A tyrosine on a helix of acyl-coenzyme A thioesterase 13, from Rhabditida, offers a binder both an aromatic face to lean on and a hydroxyl to hydrogen bond with. It belongs to a site built from helices, strands and loops, approached here by a minibinder of 88 residues.

The target sequence is: MANKYLSVVKKAYDTYRAIQVISASEGRVKIEFQVAEEHLNPMGTLHGGCTATLVDIVTSTALLATEKANPGVSVDLCISYLSAVKLGETIIIDASVLRSGKNLAYTRADVLRKSDNKLLATALHTKAFPLISQNNQIKTN

The starting binder sequence is: MSEEERILFAKFYIFLMSFFPGADPSELFKILSNPKKRKKFFKKARELAKAVKNGTAKDAKEFFSKNSDEKFSPDLLLAFDFFAVELN

Modelled complex:
Amino acid sequence: MANKYLSVVKKAYDTYRAIQVISASEGRVKIEFQVAEEHLNPMGTLHGGCTATLVDIVTSTALLATEKANPGVSVDLCISYLSAVKLGETIIIDASVLRSGKNLAYTRADVLRKSDNKLLATALHTKAFPLISQNNQIKTN
Amino acid sequence: MSEEERILFAKFYIFLMSFFPGADPSELFKILSNPKKRKKFFKKARELAKAVKNGTAKDAKEFFSKNSDEKFSPDLLLAFDFFAVELN
Repeated sequence: MANKYLSVVKKAYDTYRAIQVISASEGRVKIEFQVAEEHLNPMGTLHGGCTATLVDIVTSTALLATEKANPGVSVDLCISYLSAVKLGETIIIDASVLRSGKNLAYTRADVLRKSDNKLLATALHTKAFPLISQNNQIKTN
Repeated sequence: MSEEERILFAKFYIFLMSFFPGADPSELFKILSNPKKRKKFFKKARELAKAVKNGTAKDAKEFFSKNSDEKFSPDLLLAFDFFAVELN
């Protein structure tokens, strides 16, 4: 177990260094991400699934950057892909908490090209704060 | 929390969710949201960072097994290892 943790931490840390946290204020997190070959779809542009994964993580991180300090669990994630992203481009993911209540939080993220601030995608992410995992049983078939 | 602390927590969460999506960080976040518990956590993390740098321990599991009766969950041990790297 100890050697497995060390190996996993080192491997993850090396990969983590490709994502740069720019800022983290109350309920708002910005990161940079440089698009590399492994992130591309067969057409040679950033895979929409990779964008969705990053948006999911960064909007959840914006919730962590609040007094509640709870990233919640996903209810809905909606992304509008507005422009293709090419190999070697650096994107900024700018995530904000729009509203956080007892049971639900509403977040947004914009995906911007770093070079000119062009809006490449925009997203809404609704998160929940269940007290106990009783609602998780509804999804098991 | 200061902005520096928010950035450290953001880095940890991005790391954790990128590579350990099944992890439950709630225990850690309860500690970090309490100023007194947060101070104790980072004191231990700095002690671990020093031991790792000096070669007297390889990781959190080894360090705390030798130097404390306190048992930490696997998720907390991972957090200690992450923050010890960031502190060095």

That tyrosine is the target's Tyr16. The binder's first helix runs past it and along the target strand bearing Ile19, Val21 and Ala24, while the binder's second and fifth helices supply further contacts. All structures and binding effects described here are computed, not measured, and may be mistaken. Each step mutates the working design, the best so far, and is judged against it.

Step 1 makes K11R in the binder's first helix, where Lys11 lies against the target's Tyr16 and Val21. Incorporating K11R is predicted to leave affinity about the same. The arginine keeps the Val21 contact and hydrogen bonds to the target's Tyr13, but leaves Tyr16. One interaction seems to be traded for another, and lysine stays.

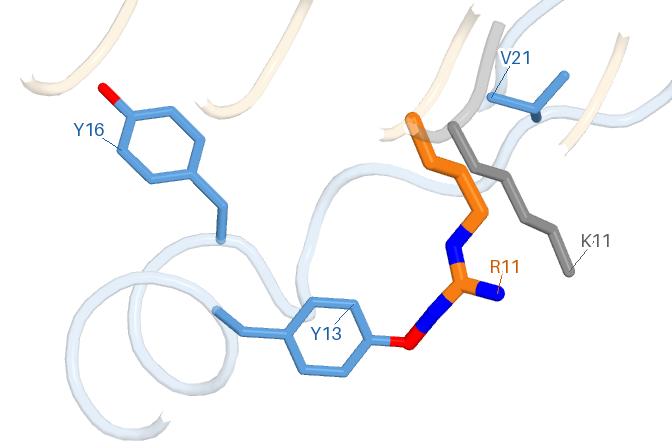
K11R beside target Tyr13, Tyr16 and Val21, with the old side chain gray, the new one orange and target residues blue. In every panel, a dashed line is a polar contact in that particular model; only those that persist from model to model count as bonds in the text.

Step 2, A10G, removes the methyl group that binder Ala10 rests on target Val21. The variant is modelled to engage the target less strongly than the working design and is set aside. No reliable bound arrangement emerges. Glycine probably costs both a small hydrophobic contact and some helix stability.

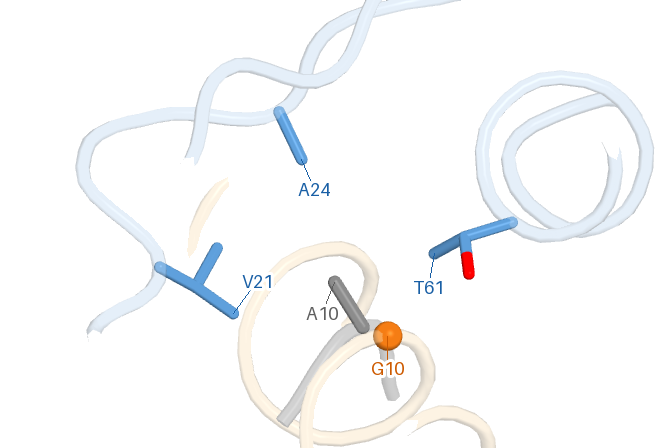
A10G with target Val21, Ala24 and Thr61.

Step 3 is F19V, replacing a binder ring that touches the target's Ala12, Thr15 and Tyr16. Applied to this binder, F19V is predicted to benefit binding, and it joins the working design. Valine only grazes Ala12 and Tyr16, but the binder shifts, bringing its Ser18 against Tyr16 while giving up some other contacts. The bulky ring may have kept the helix from settling into a better position.

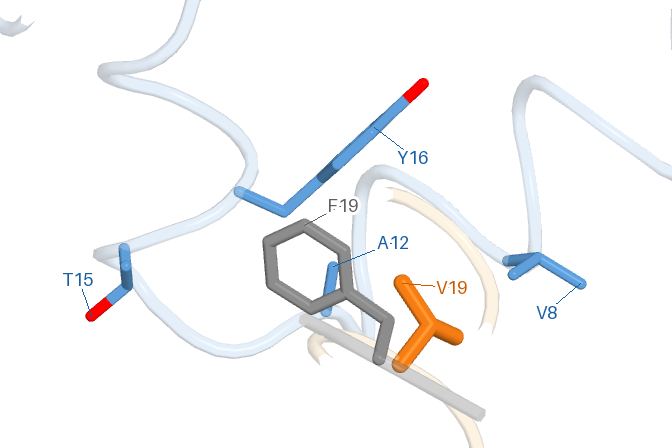
F19V with target Val8, Ala12, Thr15 and Tyr16.

Step 4 combines E3Q/R38V. Binder Glu3 just brushes target Ala24, and Arg38, in the binder's third helix, has no lasting contact. With E3Q/R38V, the binder is expected to grip the target about as well as before. Glutamine brushes the same alanine and valine finds no partner, consistent with both lying outside the heart of the interface. Neither is kept.

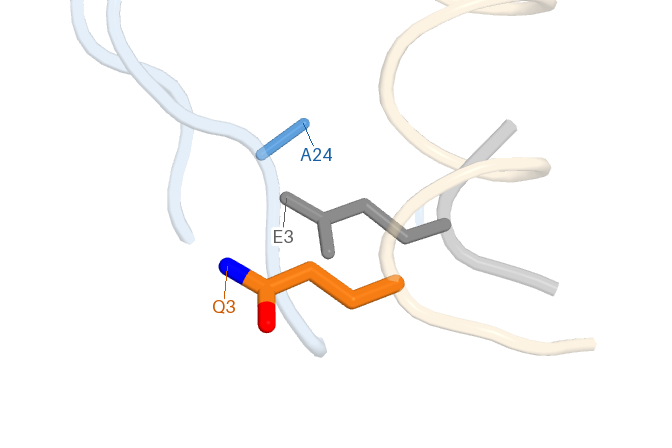
E3Q beside target Ala24.

Step 5 makes D81S in the binder's fifth helix, where Asp81 has no regular partner on the target. The prediction for D81S: binding level with the working design. Serine makes no lasting contact either, so this charge appears to matter little to the interface. Aspartate remains.

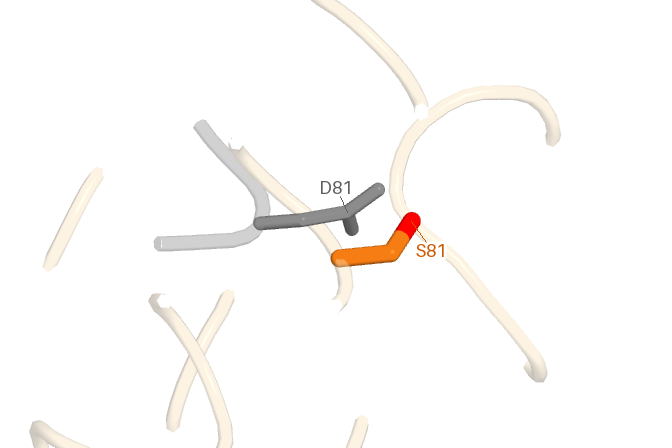
D81S, with the old binder laid onto the new pose and no target residue near enough to draw.

Step 6, E3F, puts an aromatic ring in place of binder Glu3, which skims target Ala24. E3F makes predicted binding far weaker and is discarded. The variant has no dependable pose, and the faint original contact does not explain so large a loss. Since glutamine was tolerated, the trouble may be bulk or hydrophobicity more than the missing charge.

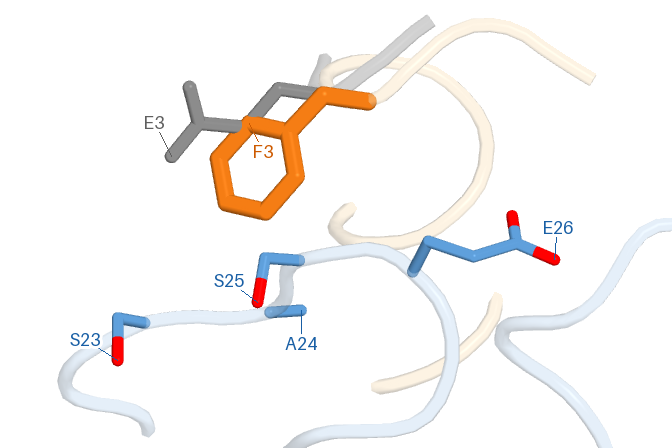
E3F laid onto the earlier design's pose, with target Ser23, Ala24, Ser25 and Glu26.

Step 7 reverses a charge with R6E. Binder Arg6 lies against the target's Ala24, Ser25 and Ala65 and forms a salt bridge with its Glu26. Incorporating R6E is expected to reduce affinity sharply, so arginine stays. The variant cannot be placed with confidence. An attraction to Glu26 has probably become a repulsion, with nothing in this design to compensate.

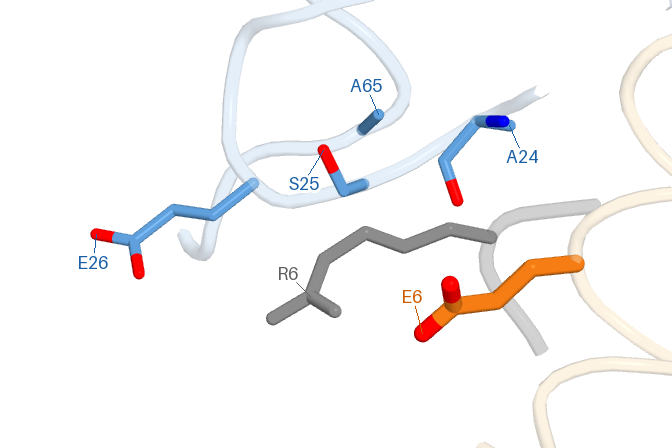
R6E with target Ala24, Ser25, Glu26 and Ala65.

Step 8, F20W/F82L, changes binder phenylalanines in a loop and in the fifth helix, neither now in steady touch with the target. The variant is computed to engage the target less strongly than the working design and is dropped. No trustworthy pose is available to explain why. The binder's own packing may suffer, but the loss cannot be assigned to either mutation alone.

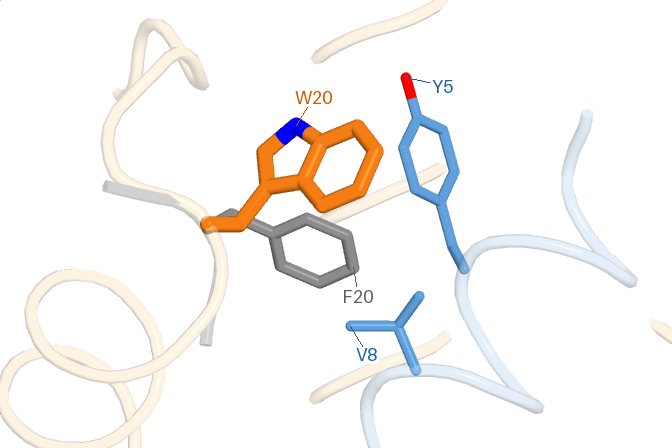
F20W with target Tyr5 and Val8.

Step 9, S18T, adds a methyl group to binder Ser18, which sits against target Tyr16. In this binder, S18T is predicted to be beneficial, and it is carried forward. Threonine lightly touches the target's Tyr16, Ile19 and Ile57, and binder Ile7 regains contact with target Val21. A little more nonpolar surface plausibly suits these hydrophobic neighbors.

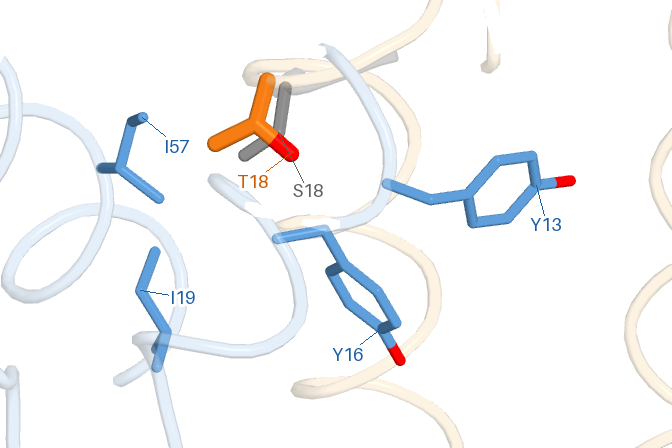
S18T with target Tyr13, Tyr16, Ile19 and Ile57.

Step 10 is I14H. Binder Ile14 nestles among the target's Tyr16, Ile19 and Ile57, where helices and a strand meet. With I14H, the binder is predicted to grip the target far worse, and the mutation is rejected. No convincing complex results. Histidine's polar ring would likely have to shed water here without finding hydrogen bonds in return.

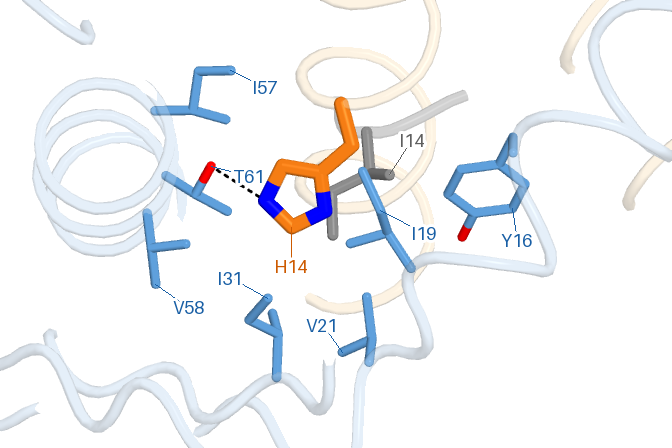
I14H among target residues including Tyr16, Ile19, Val21 and Ile57.

Step 11 pairs R6H/F82I. Binder Arg6 still holds its salt bridge to target Glu26, while binder Phe82 grazes target Tyr16. The computed result: binding down relative to the working design, which stands. Histidine retains contact with target Ala24 and Ser25 and hydrogen bonds to the Glu26 backbone, but the salt bridge is gone, and the isoleucine makes no lasting contact. Losing the charge pair is a plausible cause, although F82I may contribute.

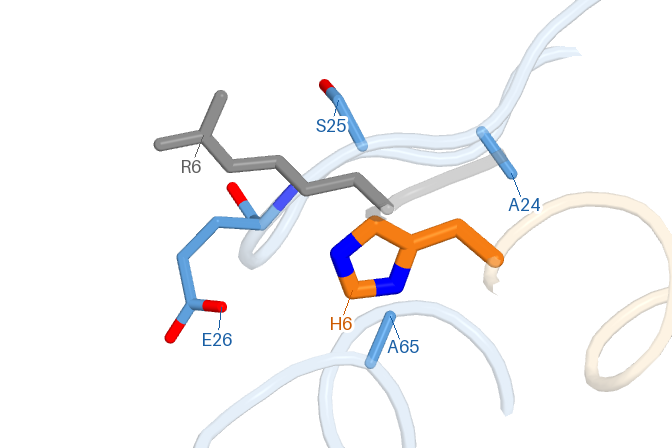
R6H with target Ala24, Ser25, Glu26 and Ala65.

Step 12, M17I, alters a binder methionine that leans on target Ile57. M17I makes modelled binding weaker and is not retained. The new side chain still reaches Ile57, but the binder's Tyr13 no longer does, though contacts appear elsewhere. Isoleucine branches close to the backbone and may fit less easily than flexible methionine.

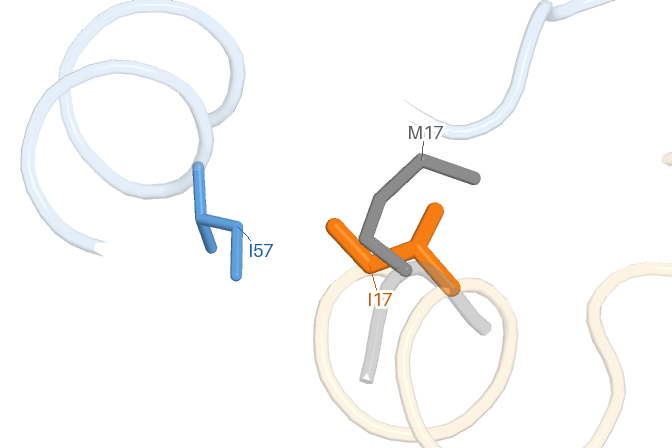
M17I beside target Ile57.

Step 13, I14L, swaps binder Ile14 for its isomer amid target Tyr16, Ile19 and Ile57. Incorporating I14L is predicted to reduce affinity greatly, so isoleucine stays. Of those partners, leucine holds only Ile57. Together with the histidine result, this suggests that the pocket selects for shape and that hydrophobicity alone is insufficient.

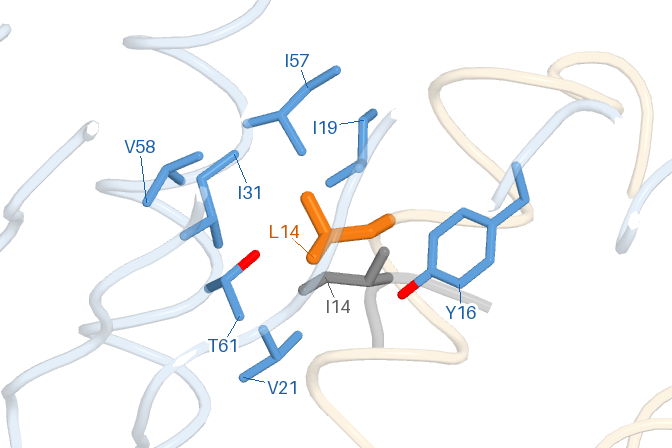
I14L among target residues including Tyr16, Ile19, Ile57 and Thr61.

Step 14, T18Y, enlarges binder Thr18, which lightly touches target Tyr16, Ile19 and Ile57. The variant is expected to engage the target about as strongly as the working design. Tyrosine reaches the target's Thr15, Ile19, Phe33, Leu54 and Ile57, but the binder moves, and its Ile7 and Ala10 come away from target Val21. Gains at one end of the helix seem to be paid for at the other. Threonine is kept.

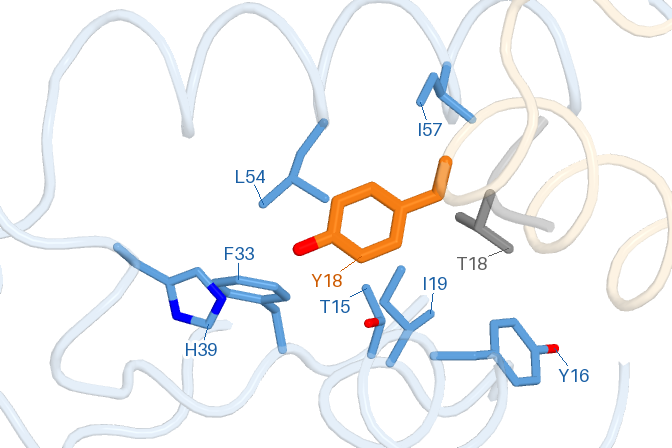
T18Y with target residues including Thr15, Ile19, Phe33, Leu54 and Ile57.

Step 15 revisits K11R, now that binder Lys11 touches only target Val21. Applied to this design, K11R is predicted to be neutral, and lysine again remains. Arginine keeps that contact and this time hydrogen bonds to target Tyr16. Such a bond may gain little over the bonds both groups would otherwise make with water.

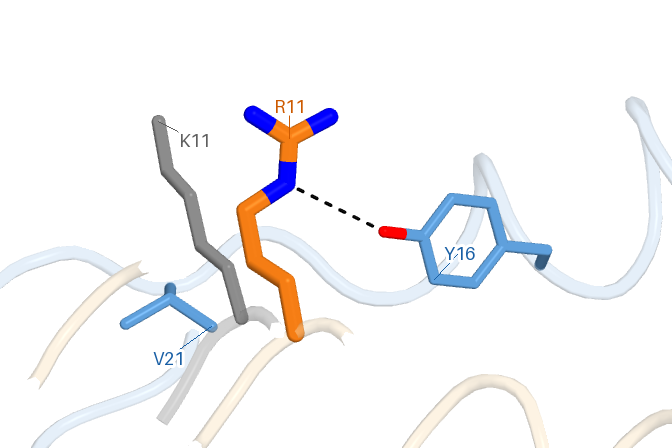
K11R with target Tyr16 and Val21.

Step 16 makes F29Q in the binder's second helix, where Phe29 rests on target Leu64 and Pro71. With F29Q, the binder is modelled to grip the target better, and this becomes the working design. Glutamine meets the target's Ala69 and Asn70, while binder Ile7, Ile14 and Leu32 pick up target Ala24, Thr61 and Leu64, respectively, and a few other contacts lapse. A slimmer, polar side chain may suit this target loop and let neighboring residues settle.

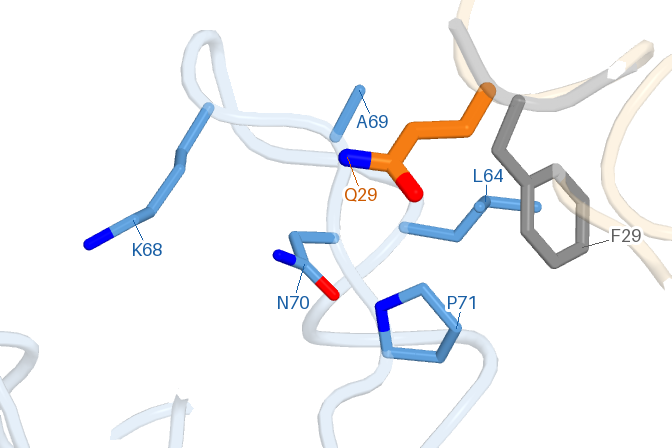
F29Q with target Leu64, Lys68, Ala69, Asn70 and Pro71.

Step 17 combines R6E/L32R. Binder Arg6 has its salt bridge to target Glu26 and a hydrogen bond to the backbone of target Ala65, while binder Leu32 lies on target Leu64 and Ala69. The prediction for the pair: binding up, and both mutations enter the working design. Binder Glu6 still touches target Ala24 and Ser25. Binder Arg32 hydrogen bonds to the target backbone at Ala65 and Thr66, and binder Gln29 to that at Leu64.

The new arginine may take over the old one's hold near Ala65, which would explain why the charge reversal is tolerated now but was not in step 7. Neither mutation is tested alone in this design, however, so the credit belongs to the pair.

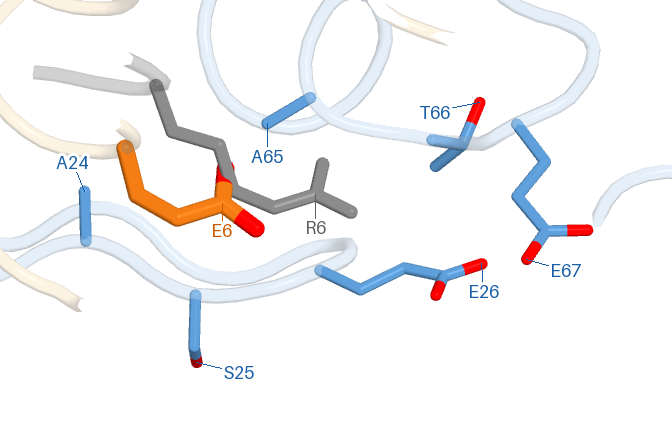
R6E with target Ala24, Ser25, Glu26, Ala65, Thr66 and Glu67.

Step 18, D24H, changes a binder loop aspartate that has no consistent contact with the target. D24H makes computed binding weaker and is left out. Histidine reaches target Asn70 and Pro71, and among other adjustments binder Met17 exchanges target Thr61 for Leu64. These contacts offer no clear explanation for the loss.

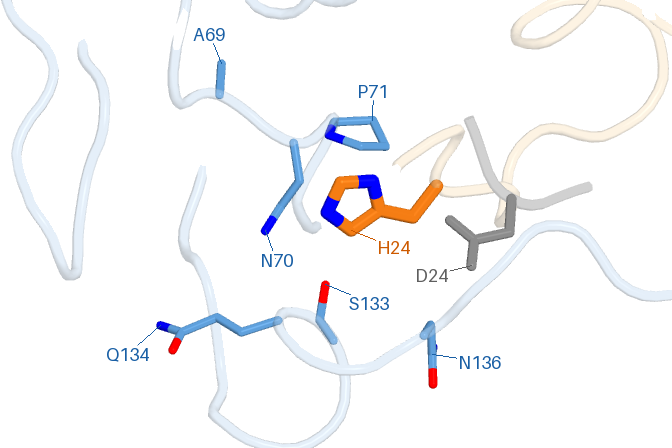
D24H, with the old binder laid onto the new pose, near target residues including Ala69, Asn70 and Pro71.

Step 19, K11L, removes the charge from binder Lys11, which lies against target Val21. Incorporating K11L is expected to reduce affinity, so lysine is retained. Leucine touches both Val21 and target Tyr16, so lost contacts are not the evident cause. Since arginine was tolerated twice, this position may prefer a long, positively charged side chain whose tip can stay in water.

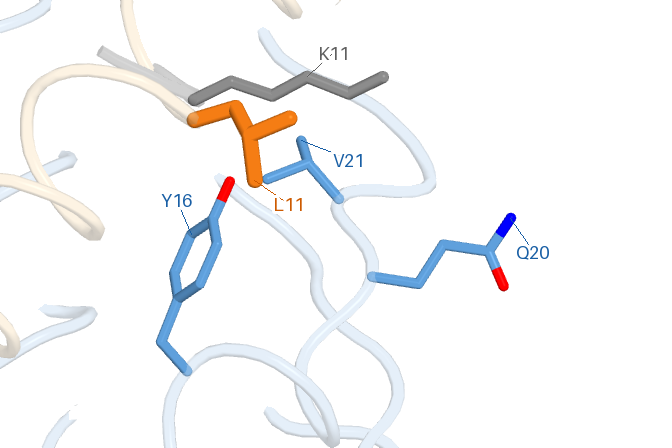
K11L with target Tyr16, Gln20 and Val21.

The best design overall is the one reached in step 17, carrying R6E/S18T/F19V/F29Q/L32R. Its predicted binding is far better than that of the start, and its interface is modelled with confidence.

Its sequence is: MSEEEEILFAKFYIFLMTVFPGADPSELQKIRSNPKKRKKFFKKARELAKAVKNGTAKDAKEFFSKNSDEKFSPDLLLAFDFFAVELN

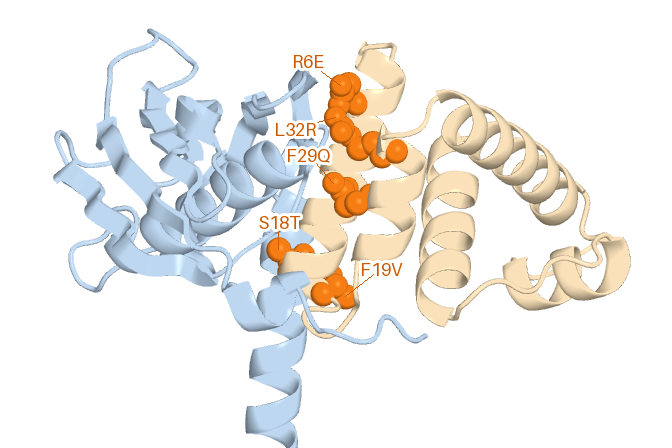
The whole final complex, with the target pale blue, the binder pale orange and side chains that differ from the start as orange spheres.

Against this target, the predictions favor a binder helix with a closely fitted nonpolar face. At its center, binder Ile14 sits among target Tyr16, Ile19, Ile57 and Thr61, and even leucine is a poor substitute. Binder position 17 favors flexible methionine across target Ile57, Ser60 and Thr61, and position 10 favors alanine over glycine against target Val21. The binder's Ile7, Tyr13 and Phe15 complete this face, though they were never varied. Near target Tyr16, modest side chains suffice: valine outperforms phenylalanine at binder position 19, and threonine outperforms serine at 18, where tyrosine adds nothing further.

Around that core, the predictions favor polar side chains: lysine or arginine at binder position 11, and Gln29 and Arg32 on the binder's second helix, bonding to the target backbone from Leu64 to Thr66. Binder position 6 favors arginine, paired with target Glu26, in the earlier designs, and glutamate fares well there only in the design that also has Gln29 and Arg32. The changes to avoid, by these predictions, are that charge reversal on its own, a reshaped side chain at binder position 14 or 17, phenylalanine at 3, leucine at 11 and histidine at 24. Added contact is not enough in itself, and seems to help most when the core helix stays well seated.